# Nanobody variants against a Neobatrachia SH2 domain-containing protein

The target is an SH2 domain-containing protein from Neobatrachia, possibly a single domain of it: MGLESKPWYGGEMERREAEWALRRINKDGCFLVRHSSAQNQSHSYTLAVLYHDHIYNIPIRTAGTLGFSLGKEGKRHEEVFPSIVHLIEHYQIEQLYLVNRQTSERESTALLYPALL

The starting binder is a nanobody, numbered sequentially rather than by an antibody scheme: QVQLVESGGGSVQAGGSLRLSCAASGNVSILIHMGWFRQGPGKEREGVASIRLSIGFAYYTDSVKGRFTISQDNAKNTIYLQMNSLKPEDTAMYFCAGKVSGRRGRLKVSKYNYWGRGTQVTVSS

Co-folded model of the target and the binder:
């Protein structure tokens, strides 16, 4: 409800476009949400976050009619939000935990800087 | 309703340069991409370059990479095409176009919703 007006929502946007946008800002905790336009996607939305020179692409999944959660299907550790806006607002205050899959490093950040101002 | 007006076309010898401009007016906030297309004599209209306006990410057809540069001036709702090292095969009517969707097809004619009248570019050998 207002998702389209958010300075962090990019609508339909390719991964490479999103990464370009984040690198243009180049601040830890800068972020955006995009809708995938690729065929055969199992999810509709992705949260992209830049932290310590690494971009994390985290799927936003529907939890049936209950709402939205972050992460891969089948994760038991999930909090469900009634909208993507609620989800983002939560992580603008609370720490989002990140795992760098190349280094196995674990880090955290709040969502600090909308990337699509 | 969006209006697109091209300028900057003309005649130049091979190896020369031209800069095209396209000013957008009206409800410009609906545009996600803008781009340049061209149509040579007896040929189909083809994509040349496009740009995602919010972030400035550019796309180019292979035949112009390294020679043409698309850019934008957001304050003026204007895009440009700097055309360097022009070749006779670049001779065409060049059209500005606007796309209201972020879906794929950034260089596909069928995906663009608004069109200018075109400006002629002629490159003599």
């Amino acid at each position: 409800m207002g998702l389209e007006s958010k300075p962090w929502y990019g609508g339909e946007m390719e991964r490479r476009e999103a990464e370009w946008a984040l690198r243009r800002i180049n601040k830890d905790g800068c972020f955006l949400v995009r809708h995938s336009s690729a065929q055969n996607q199992s999810h509709s939305y992705t949260l992209a976050v830049l932290y310590h020179d690494h971009i994390y692409n985290i799927p936003i999944r529907t939890a049936g009619t209950l709402g939205f959660s972050l992460g891969k299907e089948g994760k038991r550790h999930e909090e469900v939000f009634p909208s993507i806006v609620h989800l983002i607002e939560h992580y603008q205050i609370e720490q989002l935990y990140l795992v760098n899959r190349q280094t196995s490093e674990r880090e955290s950040t709040a969502l600090l800087y909308p990337a699509l101002l | 309703q969006v209006q697109l007006v091209e300028s900057g076309g003309g005649s130049v010898q091979a190896g020369g340069s031209l800069r095209l401009s396209c000013a957008a007016s009206g409800n410009v906030s609906i545009l996600i991409h803008m781009g340049w297309f061209r149509q040579g004599p007896g040929k189909e209209r083809e994509g040349v370059a496009s740009i995602r306006l919010s972030i400035g990410f550019a796309y180019y057809t292979d035949s112009v990479k390294g020679r043409f540069t698309i850019s934008q001036d957001n304050a003026k709702n204007t895009i440009y095409l700097q055309m360097n090292s022009l070749k006779p095969e670049d001779t065409a009517m060049y059209f500005c176009a606007g796309k209201v969707s972020g879906r794929r097809g950034r260089l596909k004619v069928s995906k663009y919703n608004y069109w200018g009248r075109g400006t002629q570019v002629t490159v003599s050998s």

All structures and binding effects here are computer predictions, not measurements.

## The target's helix and nearby Glu14

Does Phe57Leu strengthen the nanobody's predicted hold on the target? Phe57, in CDR2, rests against the target's helical residues Arg16, Glu17 and Trp20.

No, predicted binding gets far weaker, and the variant has no reliable docked position. Leucine is hydrophobic too, but probably cannot replace the broad, flat surface of the ring.

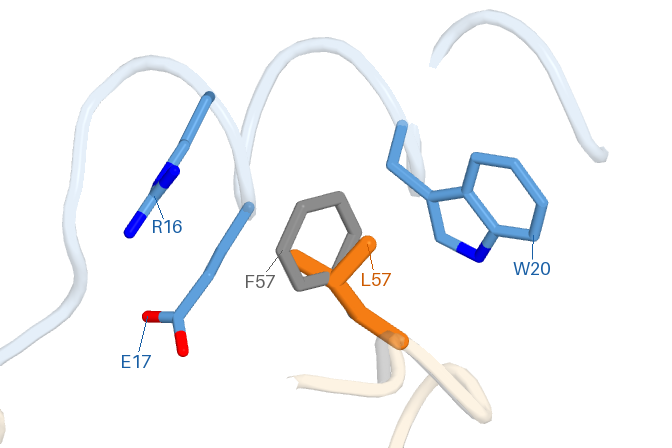
Phe57Leu is overlaid on the earlier pose, with the old side chain gray, the new one orange and target Arg16, Glu17 and Trp20 blue. Here and below, any dashes link polar atoms that lie close in one sampled model; some don't hold up in repeat predictions, and the text doesn't count them.

Is Tyr59Arg at least as good as the best design so far? Tyr59, also in CDR2, lies against target Arg16 and Glu17 and hydrogen-bonds to the latter.

No, it is predicted to fall short. Arg59 forms a salt bridge with target Glu14, but gives up the Glu17 bond and brings a positive charge close to Arg16, which likely outweighs the new pairing.

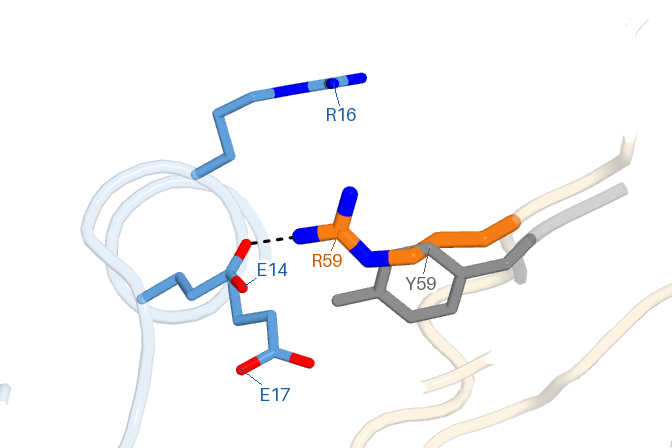
Tyr59Arg is shown with target Glu14, Arg16 and Glu17.

Is Arg106Lys a gain, a loss or neutral for binding? Arg106, in CDR3, leans on target Glu14 and forms a salt bridge with it.

It is a predicted gain, and the mutation is kept. Lys106 retains the salt bridge with less packing, while binder Ser54 loses a backbone hydrogen bond to target Arg24. These contacts do not explain the improvement.

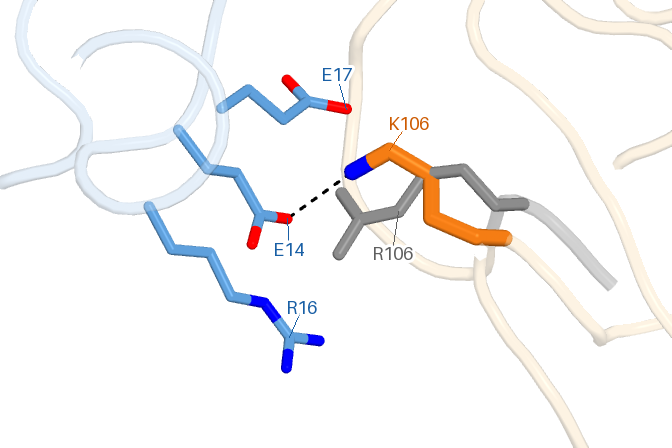
Arg106Lys is shown with target Glu14, Arg16 and Glu17.

Do Gly56Leu and Tyr59Phe together tighten binding? In CDR2, Gly56 only grazes target Trp20, while Tyr59 has its Arg16 and Glu17 contacts.

No, modelled binding is much weaker, although binder Lys106 gains a salt bridge to target Glu17. Leu56 still only grazes Trp20, and Phe59 touches Glu17 without a hydrogen bond. The missing hydroxyl may be responsible, or the loop may need glycine's flexibility.

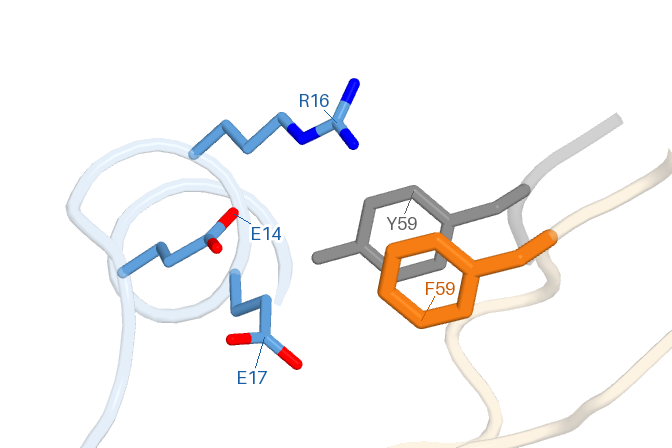
Tyr59Phe is shown with target Glu14, Arg16 and Glu17.

Can a variant with Phe57Asn and Tyr59Ser match the best design so far? Between them, these binder rings cover target Arg16, Glu17 and Trp20.

No, it is expected to fall far short, and no dependable pose emerges. Two small polar side chains probably leave too little surface against the helix.

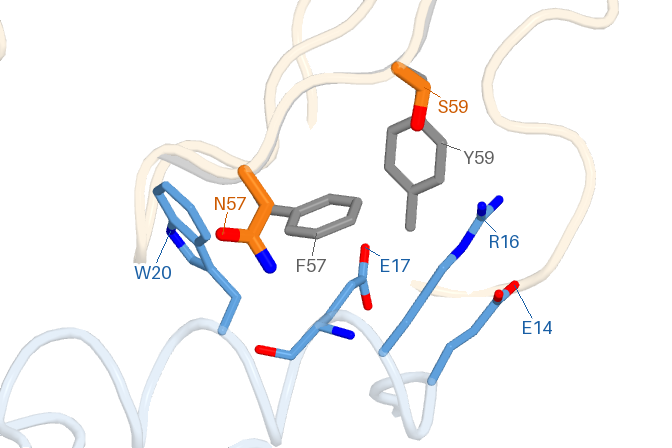
Phe57Asn and Tyr59Ser are overlaid on the earlier pose beside target Glu14, Arg16, Glu17 and Trp20.

## Around the target's Glu17

Are Ile30Ser and His33Tyr, both in CDR1, a gain, a loss or neutral? Ile30 has no consistent contact with the target, and His33 just brushes its Glu17.

The pair is a predicted loss. Ser30 makes no steady contact either, while Tyr33 packs against Glu17 and hydrogen-bonds to it. Binder Arg103 and Lys106 gain packing on target Glu14, but Arg103 loses its salt bridge to Glu12. That loss, or a change in loop shape without Ile30, could be the cost.

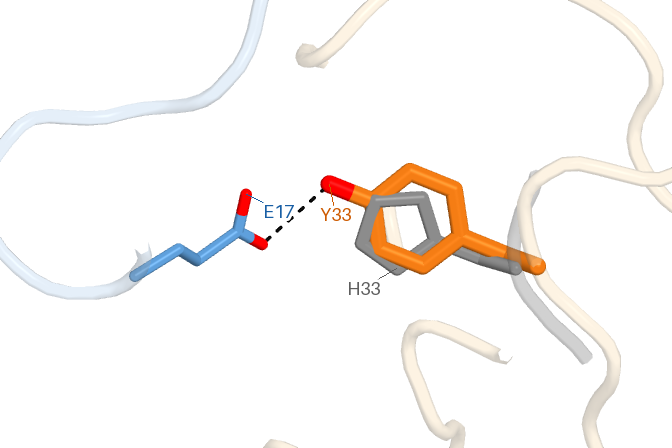
His33Tyr is shown with target Glu17.

Does Arg52Ser give a firmer grip? Arg52, in CDR2, hydrogen-bonds to the backbone of target Gly10 and Glu12, rests on Met13 and forms a salt bridge with Glu17.

No, the predicted grip is far weaker, with no trustworthy pose. Serine lacks the reach and charge that seem to let arginine tie the target's loop and helix together.

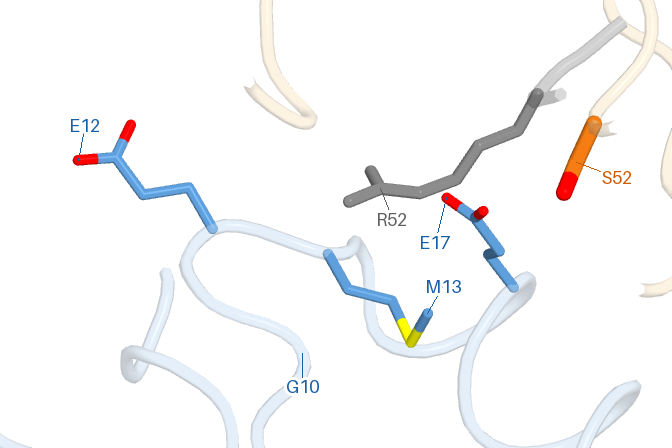
Arg52Ser is shown with target Gly10, Glu12, Met13 and Glu17.

## CDR3 and the target's N-terminal loop

Do Gly102Lys and Lys111Glu, both in CDR3, measure up to the best design so far? Gly102 hardly reaches target Glu12, and Lys111 has no steady contact.

Yes, the variant is predicted to surpass it, and both mutations are carried forward. The pose shifts. Lys102 hydrogen-bonds to the backbone of target Glu4, Lys6 and Tyr9, packs against Tyr9 and Gly10, and bonds backbone to backbone with Glu12. Binder Ser54 and Ile55 now touch target Leu117, Tyr59 trades Arg16 for Glu14, and Arg103 lets go of Glu12.

Lysine's amine suits exposed backbone carbonyls, and Glu111 makes no steady contact. Lys102 is therefore the likelier cause, though it is not tested alone.

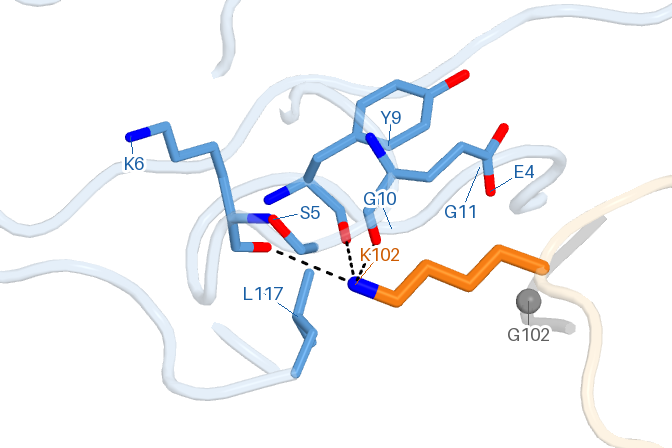
Gly102Lys is shown with target Glu4, Ser5, Lys6, Tyr9, Gly10, Gly11 and Leu117, with the earlier binder overlaid on the variant's pose.

Is Lys106Tyr a gain, a loss or neutral? In the shifted pose, Lys106 forms a salt bridge with target Glu12.

It is neutral by prediction and is not kept. Tyr106 hydrogen-bonds to the Glu12 backbone instead. Binder Arg104 gains a salt bridge to target Glu14 and a hydrogen bond to Ser37, while Ile55 loses its backbone bond to Trp20. These exchanges appear to cancel.

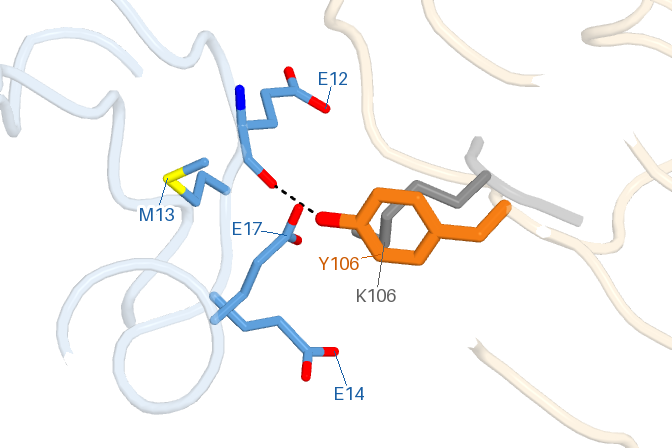
Lys106Tyr is shown with target Glu12, Met13, Glu14 and Glu17.

Does combining Ser54Thr with Lys106Tyr strengthen binding? Ser54, in CDR2, sits against target Leu117, and Lys106 pairs with Glu12.

No, predicted binding stays roughly where it is, and neither mutation is kept. Thr54 only skims target Arg24 and Leu117, while Tyr106 again bonds to the Glu12 backbone. Since Lys106Tyr alone is also neutral, threonine seems to make little difference.

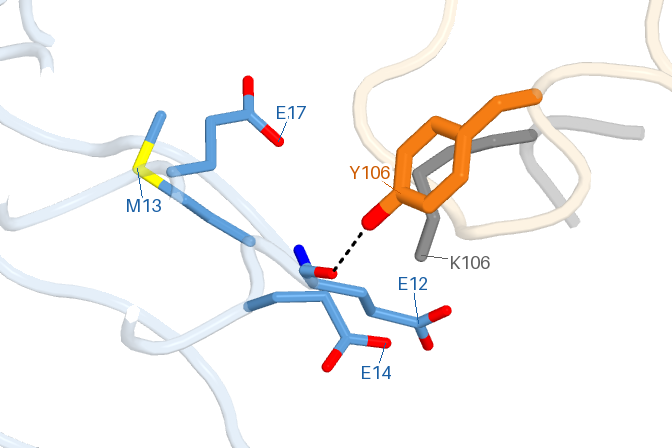
Lys106Tyr in this double variant is shown with target Glu12, Met13, Glu14 and Glu17.

## Across the helix and the loop

Is a variant with Phe57Met and Tyr59Arg as good as the best design so far? Phe57 covers target Arg16, Glu17 and Trp20, while Tyr59 touches Glu14 and hydrogen-bonds to Glu17.

No, it is predicted to fall far below it. Met57 misses Arg16, and although Arg59 forms salt bridges with Glu14 and Glu17, binder Arg52 loses its own to Glu17. Binder Ile55 also loses its Trp20 bond and Leu117 contact. Added charge apparently cannot stand in for the two rings.

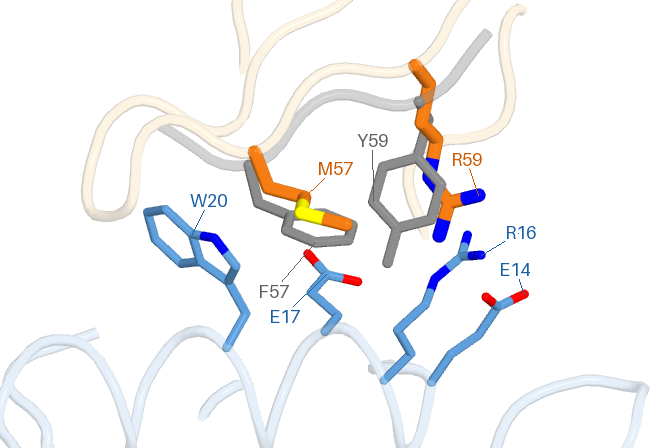
Phe57Met and Tyr59Arg are shown with target Glu14, Arg16, Glu17 and Trp20.

Do Lys102Phe and Arg104Phe amount to a gain, a loss or neither? Lys102 bonds to the backbone of target Glu4, Lys6, Tyr9 and Glu12, and Arg104 lies against Glu12, bonding through its own backbone.

They amount to a predicted loss. Both phenylalanines keep the backbone bonds to Glu12 and add packing, but Phe102 cannot make lysine's other hydrogen bonds. Binder Ile55 again loses its Trp20 bond and Leu117 contact. This acidic loop probably prefers polar, positive partners.

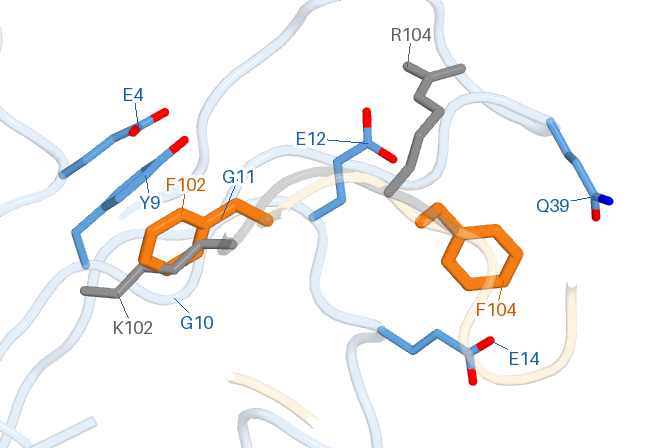
Lys102Phe and Arg104Phe are shown with target Glu4, Tyr9, Gly10, Gly11, Glu12, Glu14 and Gln39.

Do Ser54Phe and Ile55Asp improve the hold? Ser54 touches target Leu117. Ile55 nestles among Glu17, Trp20, Ala21, Arg24 and Leu117, with a backbone bond to Trp20.

No, the computed hold is far weaker, and the variant finds no convincing pose. Aspartate would put a negative charge on a largely nonpolar patch beside Glu17, and the bulky Phe54 may also crowd the site.

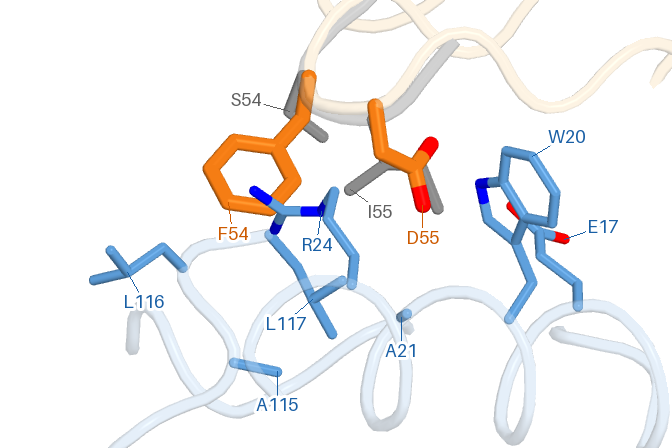
Ser54Phe and Ile55Asp are overlaid on the earlier pose beside target Glu17, Trp20, Ala21, Arg24, Ala115, Leu116 and Leu117.

Does Ser110Asp reach the level of the best design so far? Ser110, in CDR3, has no regular contact with the target.

Yes, it roughly matches it in prediction, but is not kept. Asp110 also stays clear of the target, which probably explains the lack of effect.

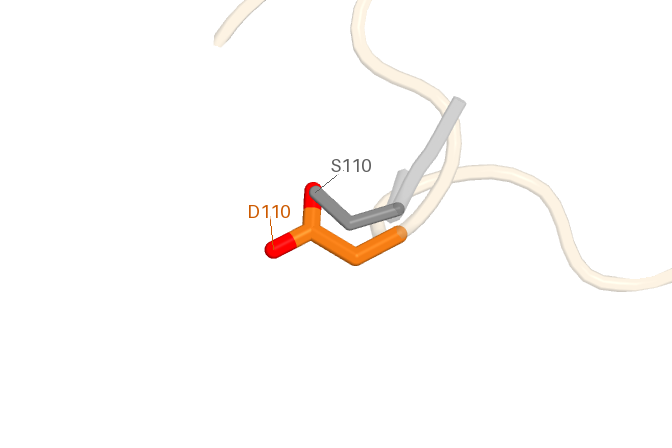
Ser110Asp is shown with no target residue near enough to draw.

Is His33Tyr with Lys106Tyr a gain, a loss or neutral? His33 now has no steady target contact, and Lys106 pairs with target Glu12.

It is a predicted gain, and both mutations are kept. Tyr33 packs against target Glu17 and hydrogen-bonds to it, while Tyr106 bonds to the backbone of Glu12 and Glu14 and rests on Glu14. Since Lys106Tyr alone is neutral, Tyr33 appears to tip the balance, perhaps with help from Tyr106. It made the same contacts in the weaker variant with Ile30Ser, so its value seems to depend on context.

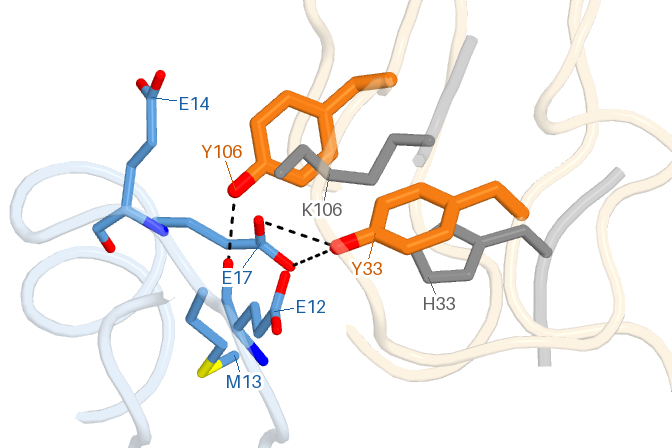
His33Tyr and Lys106Tyr are shown with target Glu12, Met13, Glu14 and Glu17.

Do Ile55Leu and Arg104Gln strengthen binding? Ile55 touches target Glu17, Trp20, Ala21 and Arg24, and the backbones of Ile55 and Arg104 bond to target Trp20 and Glu12, respectively.

No, predicted binding gets weaker. Leu55 reaches target Leu116 but loses Arg24 and the Trp20 bond, and binder Tyr33 stops packing against Glu17. Gln104 keeps the Glu12 bond and adds packing. Leucine's different branching may fit less well, or the lost charge at 104 may matter.

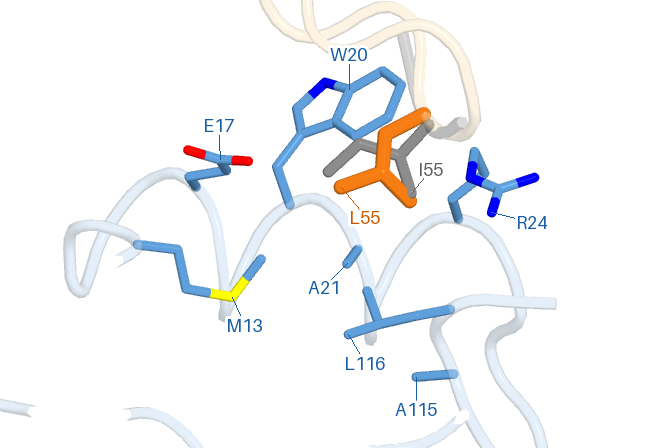
Ile55Leu is shown with target Met13, Glu17, Trp20, Ala21, Arg24, Ala115 and Leu116.

## What the target wants from a binder

The best design overall carries His33Tyr, Gly102Lys, Arg106Tyr and Lys111Glu. It has a confidently modelled interface and is predicted to bind far better than the starting nanobody.

Its sequence is: QVQLVESGGGSVQAGGSLRLSCAASGNVSILIYMGWFRQGPGKEREGVASIRLSIGFAYYTDSVKGRFTISQDNAKNTIYLQMNSLKPEDTAMYFCAGKVSKRRGYLKVSEYNYWGRGTQVTVSS

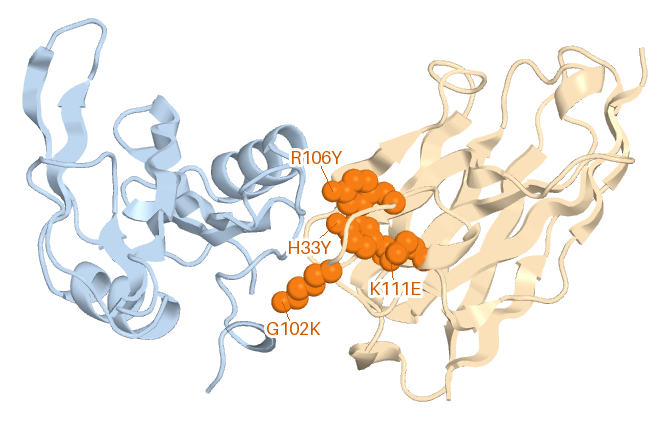
The final complex is shown with the target pale blue, the binder pale orange and the side chains changed from the start as orange spheres.

On the target's helix, the predictions favor an aromatic ring at binder position 57, over Arg16 and Trp20, and a nonpolar isoleucine at 55, against Trp20 and Ala21. Around target Glu17, they favor a salt bridge from binder Arg52 and hydrogen bonds from Tyr59 and, in the final setting, Tyr33.

Along the target's N-terminal loop, they favor side chains that donate hydrogen bonds to the backbone: Arg52, Lys102 and, alongside Tyr33, Tyr106. Binder position 110 tolerates a negative charge.

They argue against shortening Arg52, removing the rings at 57 or 59, or trading Tyr59 for an extra salt bridge. On the evidence of paired mutations only, they also disfavor an acid at 55 and phenylalanines at 102 and 104.